User: Which surface does the binder cover on this target, a helix-turn-helix protein from Paenibacillus?

Target: MDIFSARLKWARENLDLSQKDIAEKIGMSPQGYGKIENGQREPNLETLAKLPSILGESVDFLIGVTDLHKEAEEIIRELSDTIKTIDFSQRKLANLEYERLKLSSGSNNDSLLHFKLRQIERGTEYLNTYEKRLTAMYDETIIQLSLIPGVTKEKAIEIVNNLENDILNPSNTQF

Starting binder: DDDDDDDDDDDLDARIYRAFYLIRRRRWRRRRRLWQGGSSREDLEEALEELAEEAQEVEELEEAVKKRAQ

A model of the two together, with the target as the first chain:
């Protein structure tokens, strides 16, 4: 029960709650709760069902079905949105570059070519800013995920890479 | 076939646009990997091979665009 007891303790300490505080809320002695938290006893289903409302964490997180606690899900969502923004901007720039190449290859108006070149320049500056922001977000996300009991730095990197792959290659994920 | 000519032009434009997009996507993902500390000698050599292939892909795409413009 290493993951469950470690995450249970971690979630309790994040809220600055004592073992006694939780034991009272679930109707258990402090010693009985302490045995669950240190891995000497498994909780029954009734106890497990009471924990989310007290700790603000899902049963799935506590028992290891997911590695993402509540705040990590928000961090992952923000990261996902940033990846999608960059991807959309890359699509827009690809279209602008193609239009620019068509204009410079034909007998087209130089004013329109100049306008396209400025659009590409502004889009490129915007994208460079977002790519630097994404790099910082990746570093921060890996640090935050690594704080979760049972999540190594290597696992955190894997979670982030899988997220990016899923967003960019949706045929590899279920619907 | 004659019915496919207009559809082929639209499809070709979409394929060229998509090819430029995929190159751009590959470039930014490679930059991210290298920033994230995937900078072993083996990773850098793989990146150089990818860059050489990309340069060739870009040249072929630019020639395809020029042929369409003529």

Expert: It covers a mostly helical face. The binder's first helix runs from target Y98 past Q90 to L134 and L168, while its second lies near L101 and S105. All structures and outcomes here are computed, with designs compared by a predicted interface score and nothing confirmed by experiment.

User: The first step edits the binder from I to S at position 16 and R to M at position 68. I16 packs on target Y98, which R68 only grazes. What happens?

Expert: The score is essentially level, so the parent sequence stays. Both new side chains pack on Y98, suggesting that position 16 can tolerate less bulk.

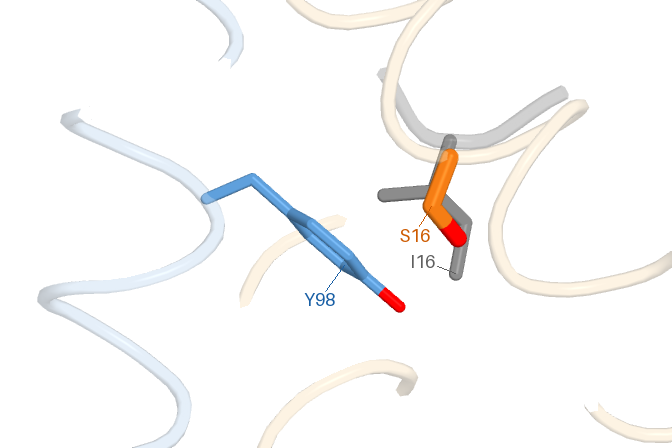
I to S at position 16 beside target Y98, with the old side chain gray, the new one orange and target residues blue. The close-ups each come from a single predicted structure, whose polar contacts are dashed; the description keeps to bonds found in a majority of the models.

User: Next come R to S at position 24 and K to E at position 66. R24 hydrogen-bonds to target Q90 and packs on L93 and A94; K66 touches target S105.

Expert: This design is far inferior by the score, with no reliable placement on the target. Serine probably cannot fill arginine's space, though the charge reversal may also matter.

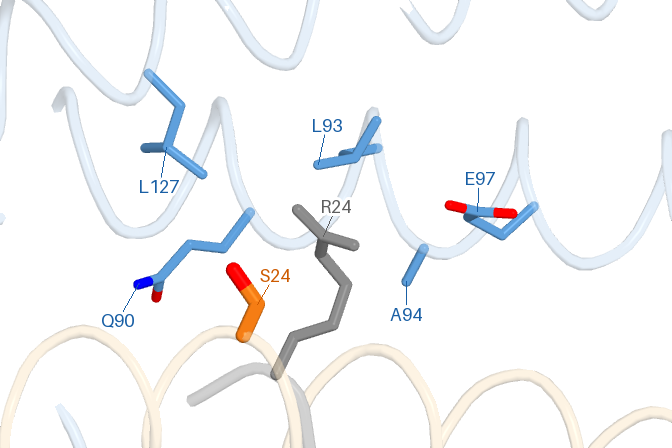
R to S at position 24, with target Q90, L93 and A94.

User: What about I to W at position 16, W to Q at position 28 and Q to T at position 36? I16 touches target Y98, W28 lies against I86, Q90, L134 and L168, and Q36 brushes I142 and N161.

Expert: The result is far inferior. Binder W16 still meets Y98, T36 has no lasting contact, and Q28 only hydrogen-bonds to Q90. Uncovering the hydrophobic patch is a plausible cause.

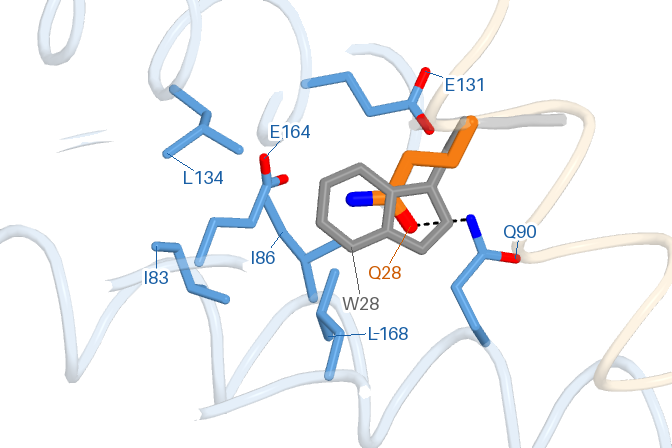
W to Q at position 28, with target I86, Q90, L134 and L168.

User: And W to F at position 28, on that patch, with R to K at position 29? R29 forms a salt bridge with target E164, hydrogen-bonds to N165 and touches L168.

Expert: The score hardly moves, and neither edit is kept. Binder F28 packs on target I86, E131, L134 and L168, while K29 retains only L168. A smaller ring appears adequate, and the salt bridge may be dispensable.

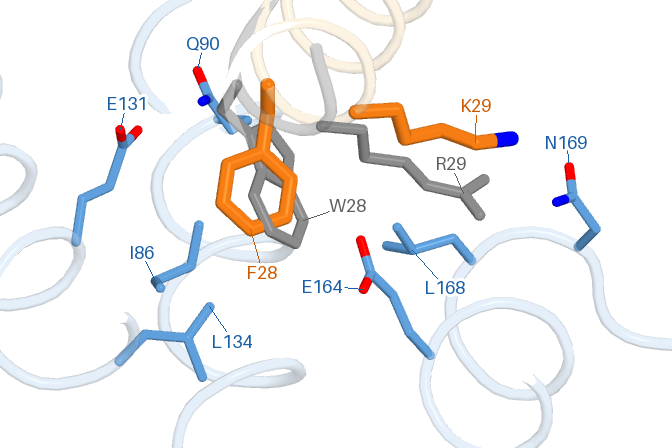
W to F at position 28 and R to K at position 29, with target I86, L134, E164 and L168.

User: Consider R to I at position 32, Q to Y at position 36 and V to M at position 65. R32 pairs with target E164 and contacts N161 and Y138, Q36 is peripheral, and V65 touches Y98, L101 and K102.

Expert: By the score, it is inferior. Binder Y36 adds hydrogen bonds to target T135 and D139, but I32 keeps only Y138, and M65 trades Y98 and K102 for S105. Those losses may outweigh the additions.

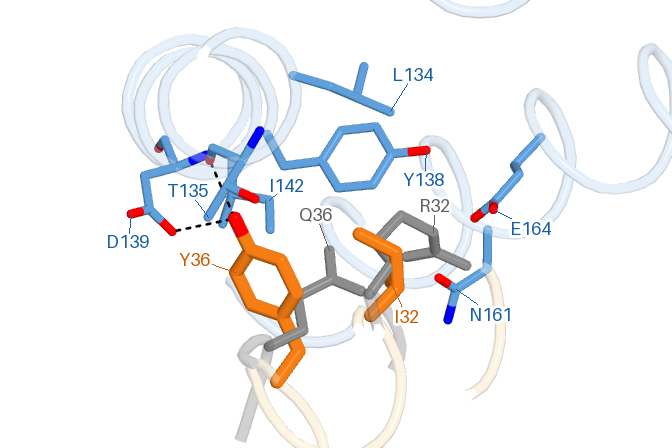
R to I at position 32 and Q to Y at position 36, with target T135, Y138, D139 and E164.

User: How about D to Y at position 13 and R to V at position 31? D13 hydrogen-bonds to target Y98, and R31 forms a salt bridge with E131.

Expert: The pair is far inferior and yields no dependable pose. Either polar link could be important, since both residues change together.

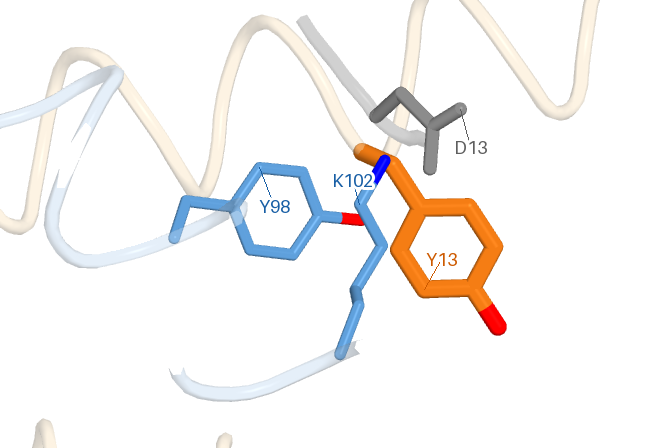
D to Y at position 13, laid onto the earlier design's pose, with target Y98 and K102.

User: Now take Y to N at position 21, Q to L at position 36 and A to T at position 69. Y21 hydrogen-bonds to target D87 and packs on Q90 and R91, Q36 barely reaches the target, and A69 touches S105.

Expert: The score rates this far inferior, and the binder's position is uncertain. Asparagine lacks tyrosine's reach and broad ring, making position 21 the likeliest suspect.

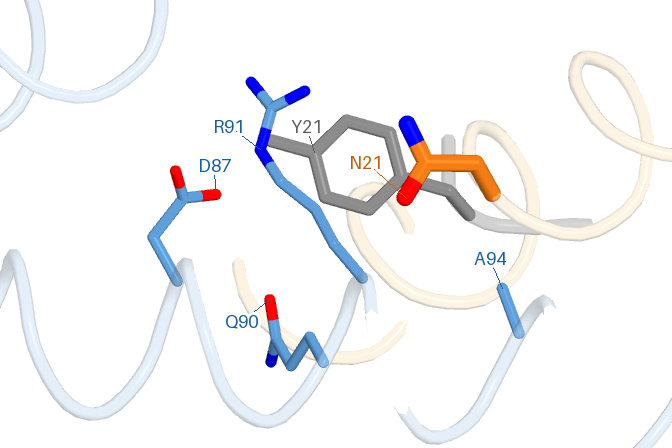
Y to N at position 21, with target D87, Q90 and R91.

User: What follows from R to Q at position 24, which contacts target Q90, L93 and A94, and R to P at position 68, at the edge of Y98?

Expert: It comes out far inferior, without a trustworthy complex. Glutamine may cover too little surface, and proline may disrupt the binder's second helix.

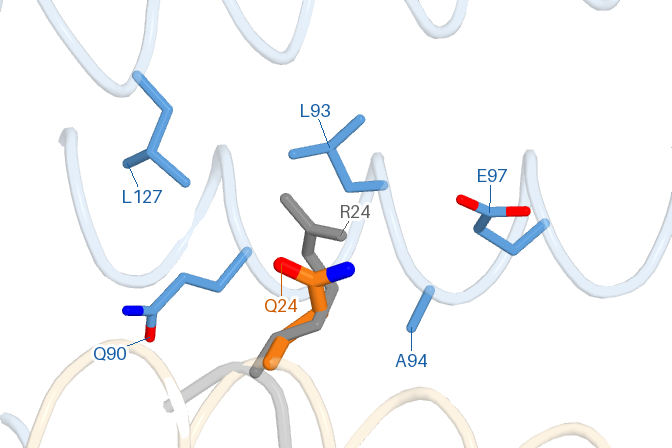
R to Q at position 24, with target Q90, L93 and A94.

User: Another step has D to T at position 13 and I to L at position 16, both contacting target Y98, plus R to K at position 24, beside Q90.

Expert: This is far inferior too, with no clear pose. Lysine keeps the charge but lacks arginine's flat, hydrogen-bonding end. That could matter, as could disturbing the Y98 contacts.

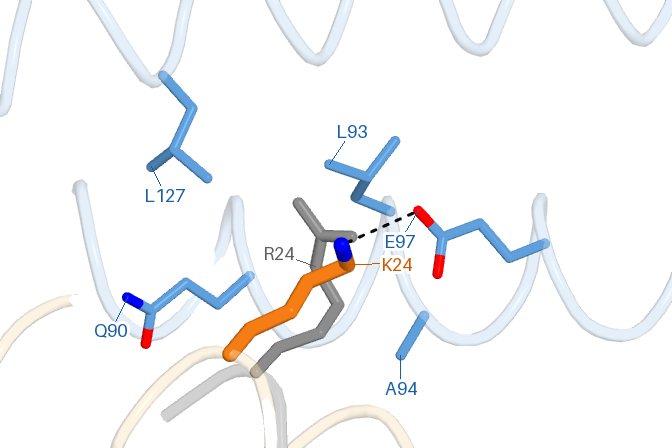
R to K at position 24, with target Q90, L93 and A94.

User: Suppose R to K at position 24 comes with Y to H at position 21. The old residues hydrogen-bond to target Q90 and D87, respectively.

Expert: That combination is far inferior by the score and finds no convincing placement. Histidine may be too short to reach D87, but lysine is shared with the previous step and could be responsible.

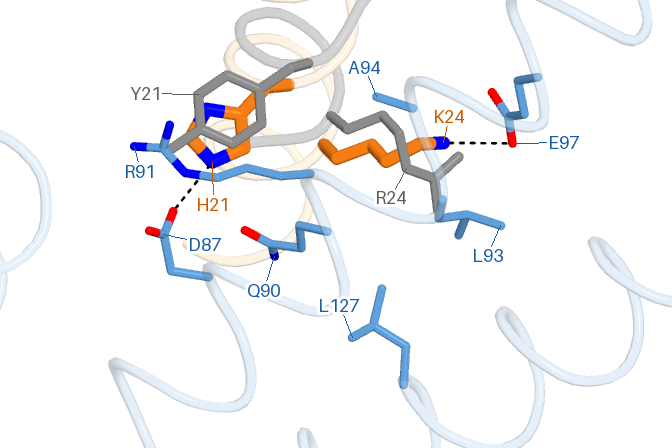
Y to H at position 21 and R to K at position 24, with target D87, Q90 and L93.

User: And R to N at position 29 with E to Q at position 62? R29 contacts target E164, N165 and L168, while E62 packs on L101.

Expert: The design ranks as far inferior. Binder N29 only skims E164 and L168, and Q62 skims L101. Lysine at position 29 loses the salt bridge without evident cost, so reduced packing or the lost charge at position 62 seems a better explanation.

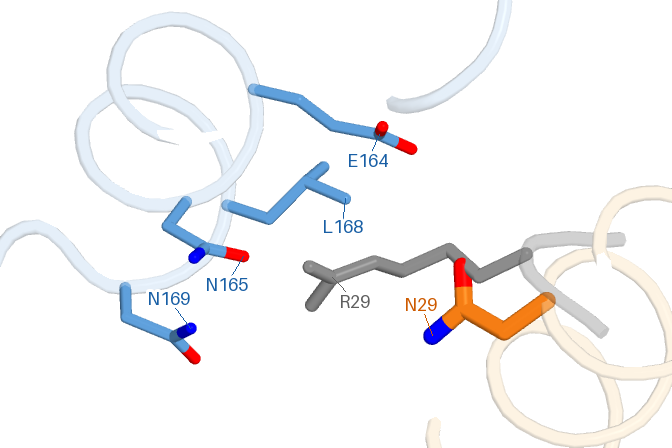
R to N at position 29, with target E164, N165 and L168.

User: Then there are D to E at position 9, R to Y at position 24 and W to F at position 28. D9 has no stable contact, R24 meets target Q90, L93 and A94, and W28 covers the patch around I86.

Expert: This design is superior by the score and becomes the parent sequence. Binder Y24 packs on target Q90, L93, E97 and L127 and hydrogen-bonds to E97. F28 covers the hydrophobic patch, and E9 grazes K102. Tyrosine's broad ring and polar tip plausibly suit this mixed surface, though its effect is not isolated.

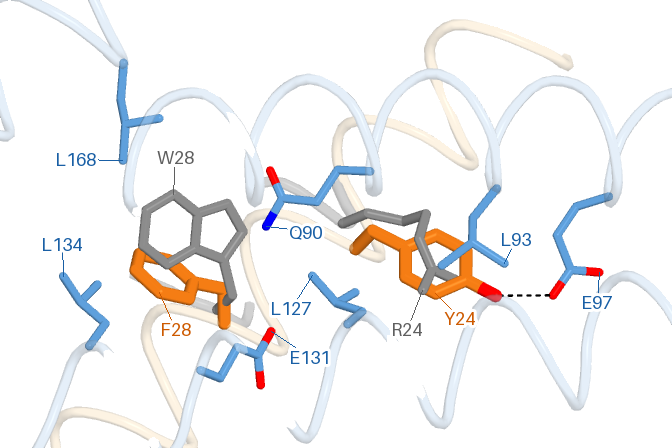
R to Y at position 24 and W to F at position 28, with target L93, E97, L127 and L134.

User: From there, what about F to I at position 28 and E to R at position 62? F28 touches target I86, E131, L134 and L168; E62 packs on L101 and now forms a salt bridge with R100.

Expert: It is inferior to the parent sequence, which stays. Binder I28 loses L134 and L168, and R62 puts a positive charge beside target R100. Thinner packing and repulsion could both contribute.

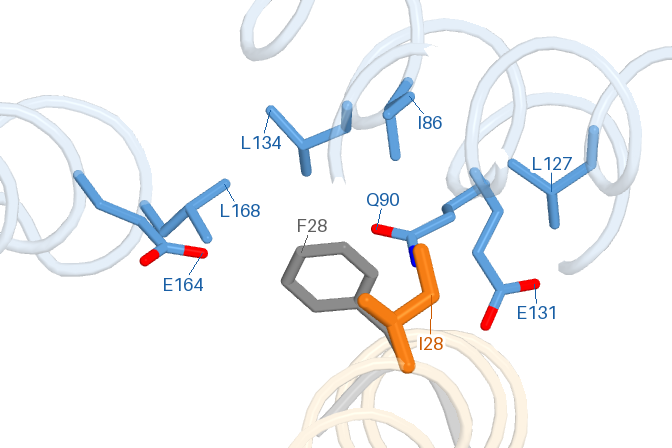
F to I at position 28, with target I86, E131, L134 and L168.

User: Take F to Q at position 20, Y to F at position 21 and R to Y at position 25. F20 packs on target A94, E97 and Y98, Y21 hydrogen-bonds to D87 and R91, and R25 bonds to D87, Q90 and the L168 backbone.

Expert: The score marks it far inferior, and no pose is credible. Removing a packing ring, a hydroxyl and a positive charge together probably undermines the middle of the interface.

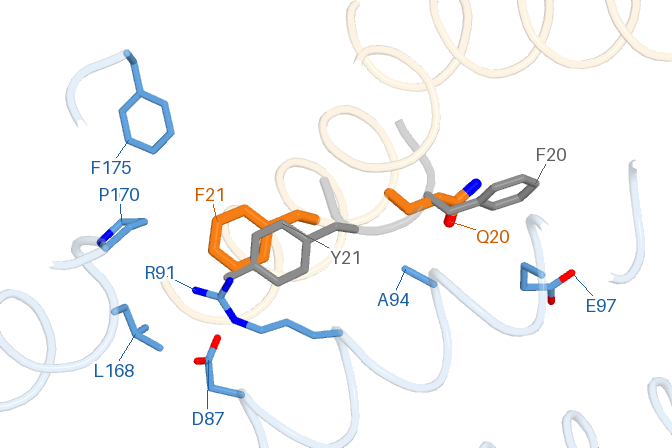
F to Q at position 20 and Y to F at position 21, with target D87, R91, A94 and E97.

User: What of I to V at position 16 and E to Q at position 63? I16 now packs on target Y98 and L101, while E63 has no consistent contact.

Expert: The variant is superior by the score, and both edits carry forward. Binder V16 touches only Y98, and Q63 stays off the interface. Elsewhere, binder R25 gains packing on target Q90 and R32 trades Y138 for T135, but these contacts do not clearly explain the improvement.

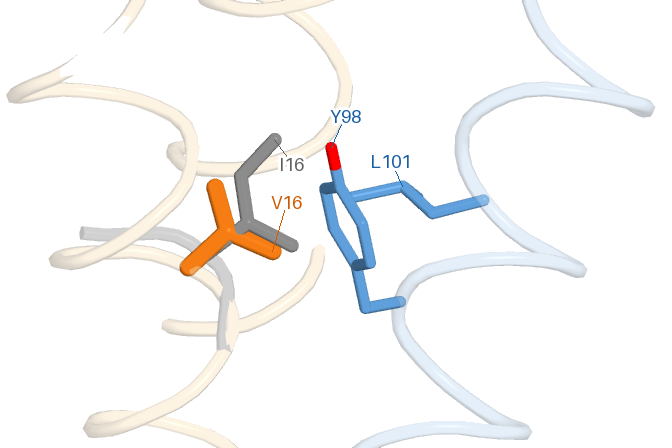
I to V at position 16, with target Y98 and L101.

User: Which design is best overall, and what does this target want?

Expert: The best is that latest parent sequence, far superior to the start by the score, with a confidently predicted interface.

Final binder: DDDDDDDDEDDLDARVYRAFYLIYRRRFRRRRRLWQGGSSREDLEEALEELAEEAQEVEELEQAVKKRAQ

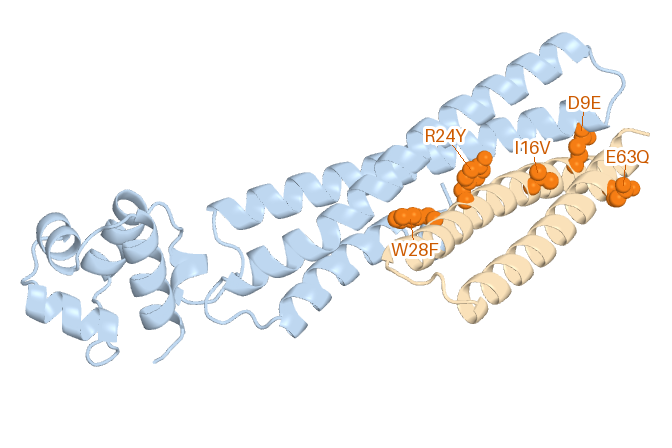
The final complex, with the target pale blue, the binder pale orange and side chains that differ from the start as orange spheres.

The predictions favor a row of aromatic residues on the binder's first helix: F20 against target A94 and L101, Y21 reaching D87 and R91, Y24 spanning L93, E97 and L127, and F28 covering I86 and L134. Around them, they favor keeping binder R25, R31 and R32 opposite target D87, E131 and E164, with binder D13 and a modest side chain such as V16 beside target Y98.

Because every step combines edits, these preferences are inferences. The predictions argue against shorter polar residues at binder positions 21 and 24, lysine at 24, losing the ring at 28, and placing a positive charge at 62 next to target R100.